# A nanobody against Immunity protein 53

A tryptophan sits on a helix of Immunity protein 53, from Bacillota, amid a site rich in glutamates and hydrophobic side chains. This is the surface our nanobody faces.

Target sequence, possibly a single domain: MSLVKWLAGWYKKNCNDNCEHCYGVKITTVDNPGWSIKIDLTGTGFEQKTFETVYLDRSDNNWIRCLVNDNIFKGFGGPENLEEILEIFKEWVTDLSKKEEFKSPCSKYEF

Starting nanobody: EVQLVESGGGLVQTGGSLRLSCTASGSLIKEYRLGWYRQVPGTQYELVAGINIPGNTVYEDSVKGRFTISRDNAKNTLYLQMNSLKPEDTGMYYCAGRKLLSKPDSWGQGTQVTVSS

In silico complex, binder last:
């Protein structure tokens, strides 16, 4: 439902005992102002999943850069972009066969 | 708001190939969840292939292994490579995109694909 509740559930499902030094989930602020989100993927099954680097530059307060390397999802953005970074992560780890993003409206089909 | 224009449709023989293009203007496709849809007149639209912002893809079962969705963010263009075409692939093909999941898709005008036996 909410992204915060979703993230907590994802962590609970994917956290395991095999990662003594797992980074887990870190959400911090950065100086220029904005957000840094790092999510450790070790032991989750997403280590080898392809992530297409996301770079969206809209304004000083509204920008996103997301990538995966070293088994860590790294999301950075402006002050306005915390929720959007988490949404990108959710979309990446979610099975697309169950997704809402490709629902077909009938707006061009008129009788 | 984004405007989408499809091209590349046409008449092709069974077993042939086509590459559809969807060129965007007014906004950047890298901000959008993008899909190809098809319709035979009088029927519902069906999703053919989709690609989300981090690059996950989905395909309708009947086209898996034959069709490939891709995008070129530098050219602001979405593609559908269609190989091993069959008569049942005949229809009007549309590209559509959604920037926010809570908002309706923006749709192109469509391009006709006709596969003859």

Every structure here is a computer model, and every effect on binding is a prediction rather than a measurement. Numbering runs sequentially along each chain, without an antibody scheme. Replacements are always in the binder, and each variant is built on and compared with the incumbent, the best design so far.

## Glycine in place of Ile53, arginine in place of Asn56, lysine in place of Thr57

Q: Do these replacements enhance predicted binding?

A: No, it is greatly diminished. In the incumbent's CDR2, Ile53 rests on target Val54, Asn56 hydrogen-bonds to the backbone of target Glu91 and Trp92, and Thr57 grazes target Leu96. The variant has no reliable pose. Lost packing and crowding by longer side chains are both plausible, but cannot be separated.

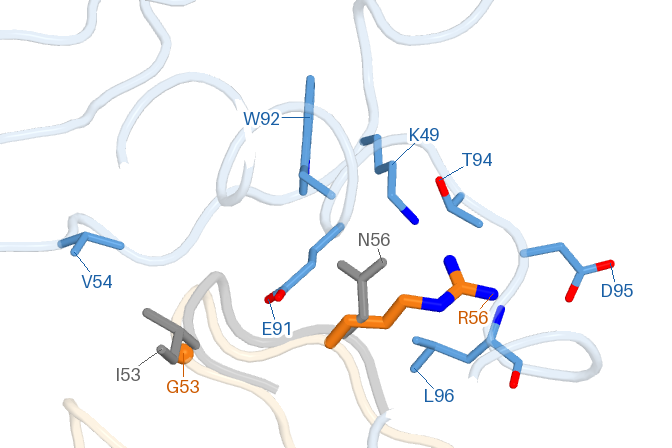
Arginine in place of Asn56 and glycine in place of Ile53, overlaid on the earlier pose near target Val54, Glu91 and Trp92, with old side chains gray, new ones orange and target residues blue. Dashes in these pictures mark polar contacts in a single prediction; the text goes by what most predictions agree on, which may be fewer bonds.

## Arginine in place of Lys30, serine in place of Asp105

Q: What is the predicted consequence for binding?

A: Enhanced binding, and this becomes the incumbent. In CDR1, Arg30 keeps lysine's contacts with target Leu56 and the Tyr55 backbone. In CDR3, Asp105 had no steady partner, whereas Ser105 touches target Phe111 and hydrogen-bonds to its backbone. Binder Arg33 also gains a salt bridge to target Glu87. Shedding a negative charge may suit this acidic site, though neither replacement is tested alone.

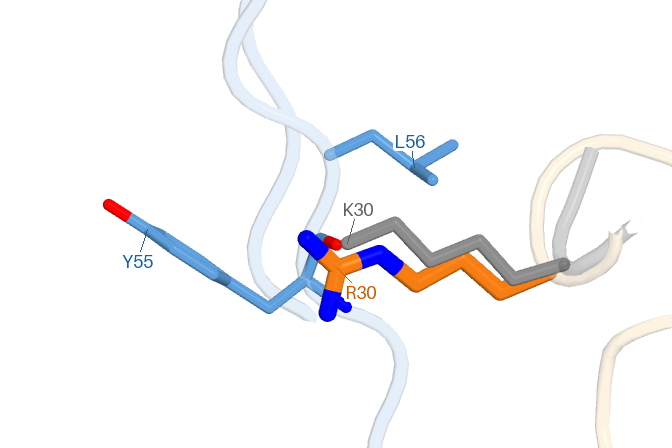
Arginine in place of Lys30, beside target Tyr55 and Leu56.

## Serine in place of Lys103

Q: Is this predicted to be affinity-enhancing, affinity-reducing or affinity-neutral?

A: Affinity-enhancing, so Ser103 is carried forward. Neither side chain has a lasting target contact from this CDR3 position. Binder Arg33 gains a salt bridge to target Glu101, so the benefit may be indirect.

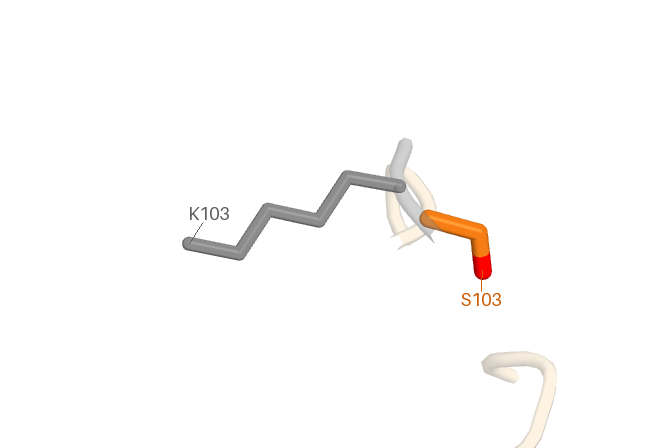
Serine in place of Lys103, with no target residue close enough to draw.

## Isoleucine in place of Leu34, tyrosine in place of Gly55, serine in place of Leu101

Q: How would you characterise the modelled outcome?

A: Severely impaired binding, with no dependable pose. Leu34 in CDR1 and Gly55 in CDR2 only brush the target, but Leu101 in CDR3 lies against target Glu83, Glu84 and Glu87. Serine would cover less of that helix, and tyrosine could strain a turn suited to glycine. Any of the three may contribute.

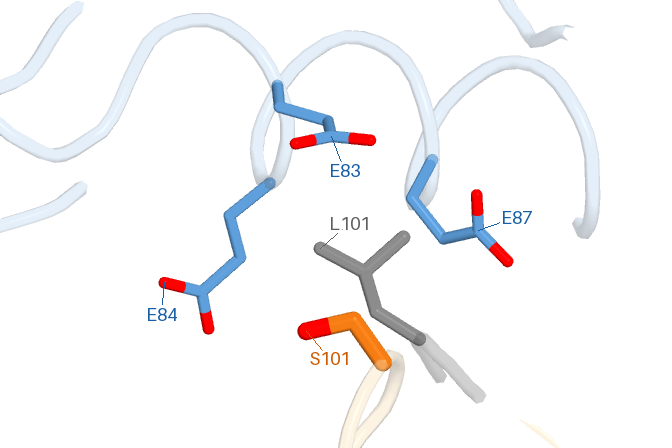
Serine in place of Leu101, beside target Glu83, Glu84 and Glu87.

## Histidine in place of Arg98

Q: In which direction does this push predicted binding?

A: Downward. Arg98 in CDR3 just reaches target Glu101, while histidine has no steady contact. Binder Asn52, Val58 and Leu100 each lose a packing contact too. A shorter, mostly neutral side chain probably serves this acidic neighbourhood less well.

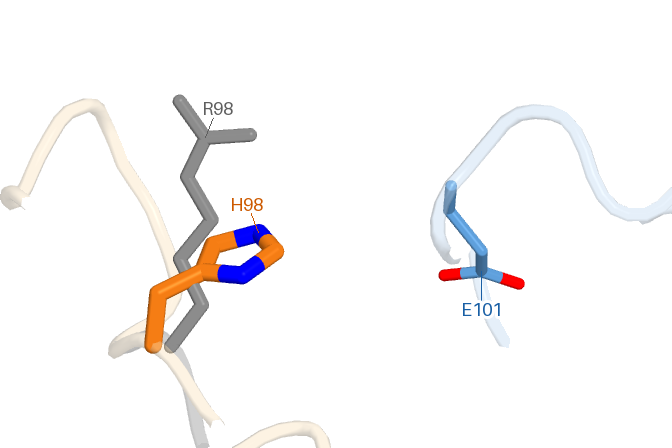
Histidine in place of Arg98, near target Glu101.

## Aspartate in place of Asn52, proline in place of Leu100

Q: Does this pair leave predicted binding intact?

A: No, it impairs binding badly. Asn52 in CDR2 hydrogen-bonds to the backbone of target Glu91; aspartate loses that bond and brings a negative charge close to the glutamate. Leu100 in CDR3 spans target Glu84, Glu87, Ile88 and Glu91, whereas proline reaches only Glu87. Both repulsion and lost packing could matter.

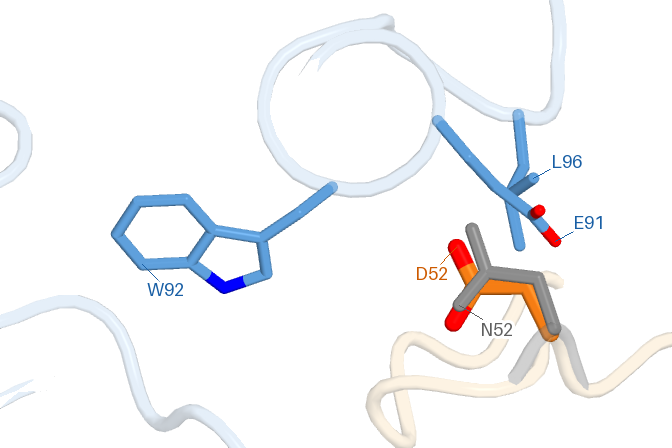
Aspartate in place of Asn52, near target Glu91, Trp92 and Leu96.

## Glutamine in place of Asn56

Q: Is binding expected to be enhanced by this variant?

A: No, diminished. Glutamine keeps the contacts with target Trp92 and reaches target Lys49, but gives up the Glu91 backbone bond and the packing on Leu96. The amide is the same, so the extra methylene likely carries it past its best position.

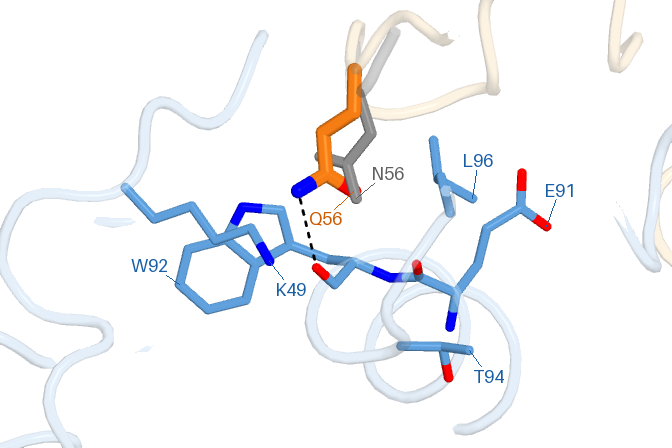
Glutamine in place of Asn56, among target Lys49, Glu91, Trp92 and Leu96.

## Arginine in place of Lys99

Q: How would you summarise the computed effect on binding?

A: Essentially unaltered binding, and the incumbent stays. Lys99 in CDR3 has no steady partner. Arginine comes near the like charge of target Arg58, and binder Arg33 loses its bridge to target Glu101, apparently at little net cost.

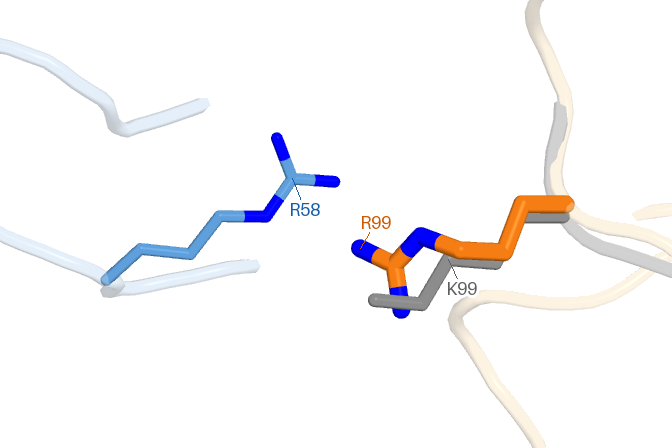
Arginine in place of Lys99, near target Arg58.

## Glycine in place of Arg33, asparagine in place of Ile53, tyrosine in place of Ser106

Q: Which category does the prediction fall in: affinity-enhancing, affinity-reducing or affinity-neutral?

A: Strongly affinity-reducing, and no pose can be trusted. Arg33 in CDR1 forms salt bridges with target Glu87, Glu91 and Glu101, which glycine cannot do. Asparagine makes the Ile53 position polar, while Ser106 in CDR3 has no steady contact to lose. Removing arginine is a likely cause, but is not isolated.

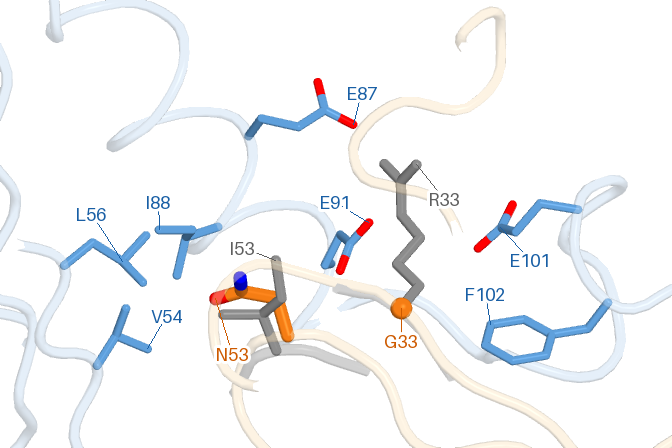
Glycine in place of Arg33 and asparagine in place of Ile53, overlaid on the earlier pose near target Val54, Glu87, Glu91 and Glu101.

## Threonine in place of Leu28, arginine in place of Lys99, glycine in place of Ser102

Q: What binding outcome is predicted for this combination?

A: Improved binding, and all three enter the incumbent. Thr28 in CDR1 grazes target Leu56, where leucine had no steady contact. CDR3 positions 99 and 102 have none before or after. Arg99 was neutral alone, which points to the other replacements or the combination, but their contacts do not explain the gain.

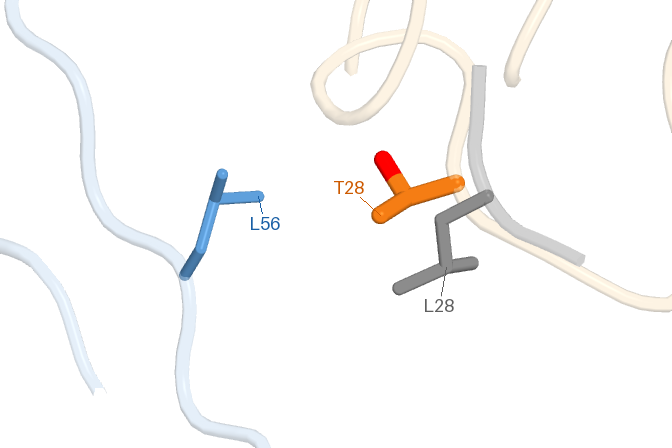
Threonine in place of Leu28, near target Leu56.

## Lysine in place of Arg30, methionine in place of Tyr32

Q: Which way do these push modelled binding?

A: Sharply downward. In the current incumbent, Arg30 forms a salt bridge with target Glu52 and hydrogen-bonds to the target's Thr53 backbone. Lysine trades these for a bond to the target's Tyr55 backbone. Neither residue at position 32 holds a target contact, though tyrosine might support CDR1 from within, so the lost bridge may be only part of the cause.

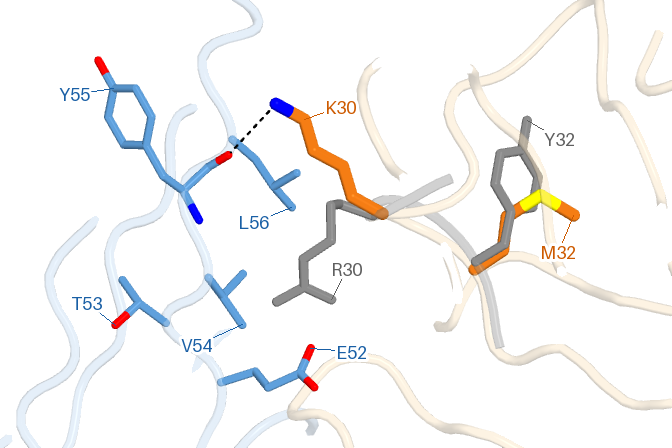
Lysine in place of Arg30 and methionine in place of Tyr32, near target Glu52, Thr53 and Tyr55.

## Alanine in place of Pro54

Q: Is predicted binding left intact?

A: No, it is heavily impaired. Pro54 in CDR2 nestles against target Phe51, Glu91 and Trp92, and shares a backbone hydrogen bond with target Glu52. Alanine keeps all but the Glu91 contact. So large a drop suggests that the ring both fills this space and steadies the loop.

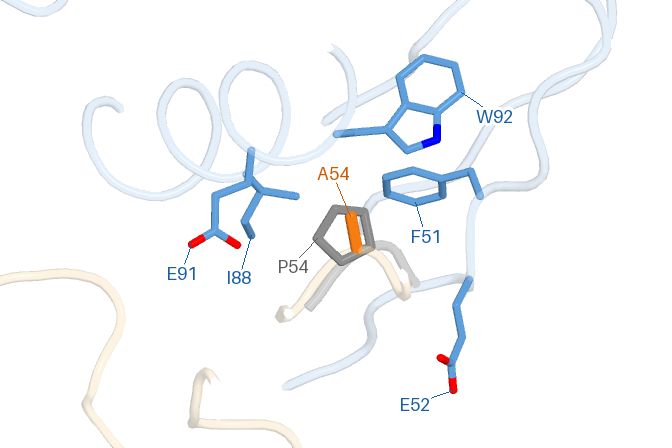
Alanine in place of Pro54, beside target Phe51, Glu91 and Trp92.

## Arginine in place of Pro54

Q: Does this variant enhance computed binding?

A: No, it is greatly diminished, and the model finds no convincing pose. Despite the nearby glutamates, a long, charged side chain probably cannot fit where proline meets target Phe51 and Trp92.

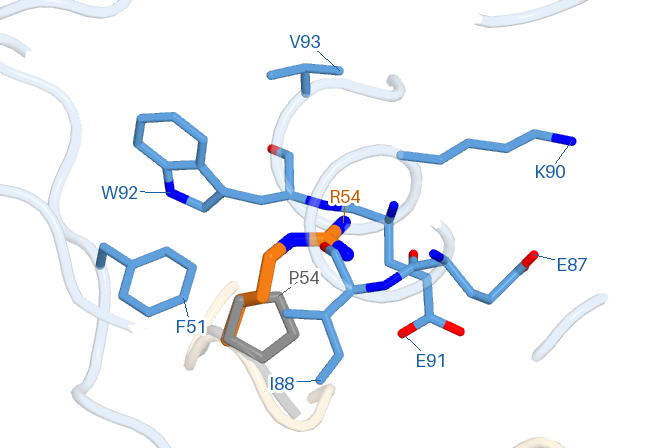
Arginine in place of Pro54, overlaid on the earlier pose near target Phe51, Glu91 and Trp92.

## Lysine in place of Arg30, glutamine in place of Asn56, aspartate in place of Val58

Q: In brief, what happens to predicted binding?

A: It is much reduced. Lys30 loses the bridge to target Glu52, and Gln56, already unfavorable alone, now touches only target Lys49. Val58 in CDR2 packs against target Leu96 and Phe102. Aspartate gains hydrogen bonds around target Leu96 and Ser97, but leaves Phe102 and approaches the like charge of target Asp95. The new bonds evidently do not offset the combined losses.

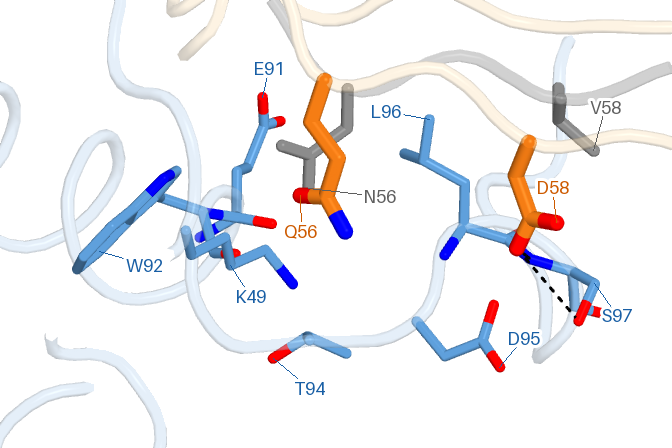
Glutamine in place of Asn56 and aspartate in place of Val58, near target Lys49, Asp95, Leu96 and Ser97.

## Valine in place of Pro54

Q: Is valine modelled as affinity-enhancing, affinity-reducing or affinity-neutral?

A: Affinity-reducing, though less severely than alanine or arginine. It keeps the contacts with target Phe51, Glu52 and Trp92 but misses Glu91, and neighbouring binder Asn52 and Asn56 each lose a contact. Valine perhaps approximates proline's bulk without reproducing its shape or rigidity.

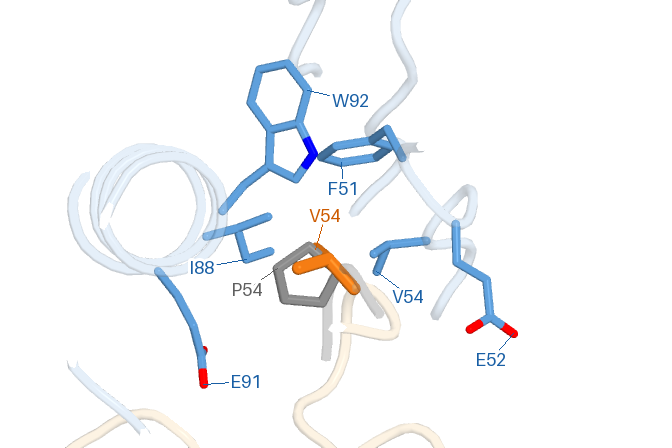
Valine in place of Pro54, beside target Phe51, Glu91 and Trp92.

## Phenylalanine in place of Ile53

Q: How is the predicted outcome best described?

A: Severely impaired binding. Isoleucine sits firmly on target Val54, whereas phenylalanine only skims that residue and target Glu52, Leu56, Ile88 and Glu91. The broad, flat ring appears unable to settle where the branched side chain fits.

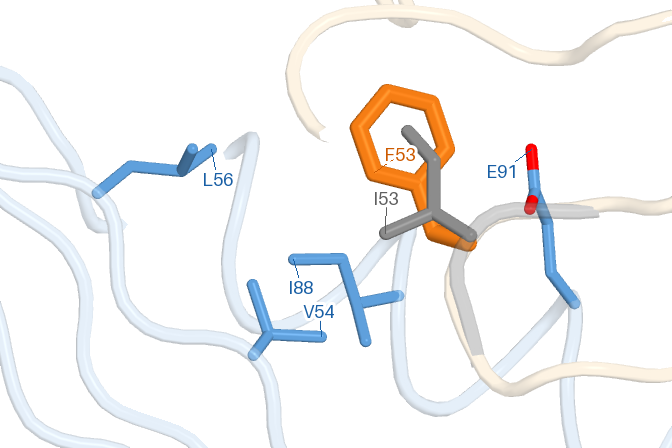
Phenylalanine in place of Ile53, among target Val54, Leu56, Ile88 and Glu91.

## The resulting design

The best design carries Thr28, Arg30, Arg99, Gly102, Ser103 and Ser105. Its predicted binding is far better than that of the starting nanobody, with moderate confidence in the modelled interface.

Its sequence: EVQLVESGGGLVQTGGSLRLSCTASGSTIREYRLGWYRQVPGTQYELVAGINIPGNTVYEDSVKGRFTISRDNAKNTLYLQMNSLKPEDTGMYYCAGRRLLGSPSSWGQGTQVTVSS

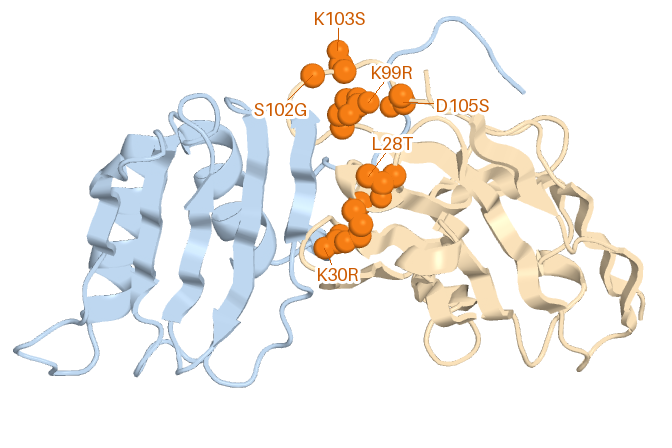
The whole final complex, with the target pale blue, the binder pale orange and side chains that differ from the start as orange spheres.

## What this target wants from a binder

The predictions favor a compact, closely fitted CDR2. Single replacements support Ile53 against target Val54, Pro54 against target Phe51 and Trp92, and the short amide of Asn56 at the backbone of target Glu91 and Trp92.

Around this core, the models favor positive charge: binder Arg33 at target Glu87 and Glu91, Arg30 at target Glu52, and Arg98 near target Glu101. They also favor a neutral amide at binder position 52, hydrophobic Val58 against target Leu96 and Phe102, and leucines at 100 and 101 along the target helix. Apart from Arg98, these preferences rest on contacts and combined replacements, so they are less certain.

The predictions argue against resizing the fitted CDR2 side chains, stripping away the arginines or CDR3 leucines, and placing aspartate near target Glu91 or Asp95. They leave more room at the edges of the interface, where small, uncharged residues such as Ser103 accompany the gains.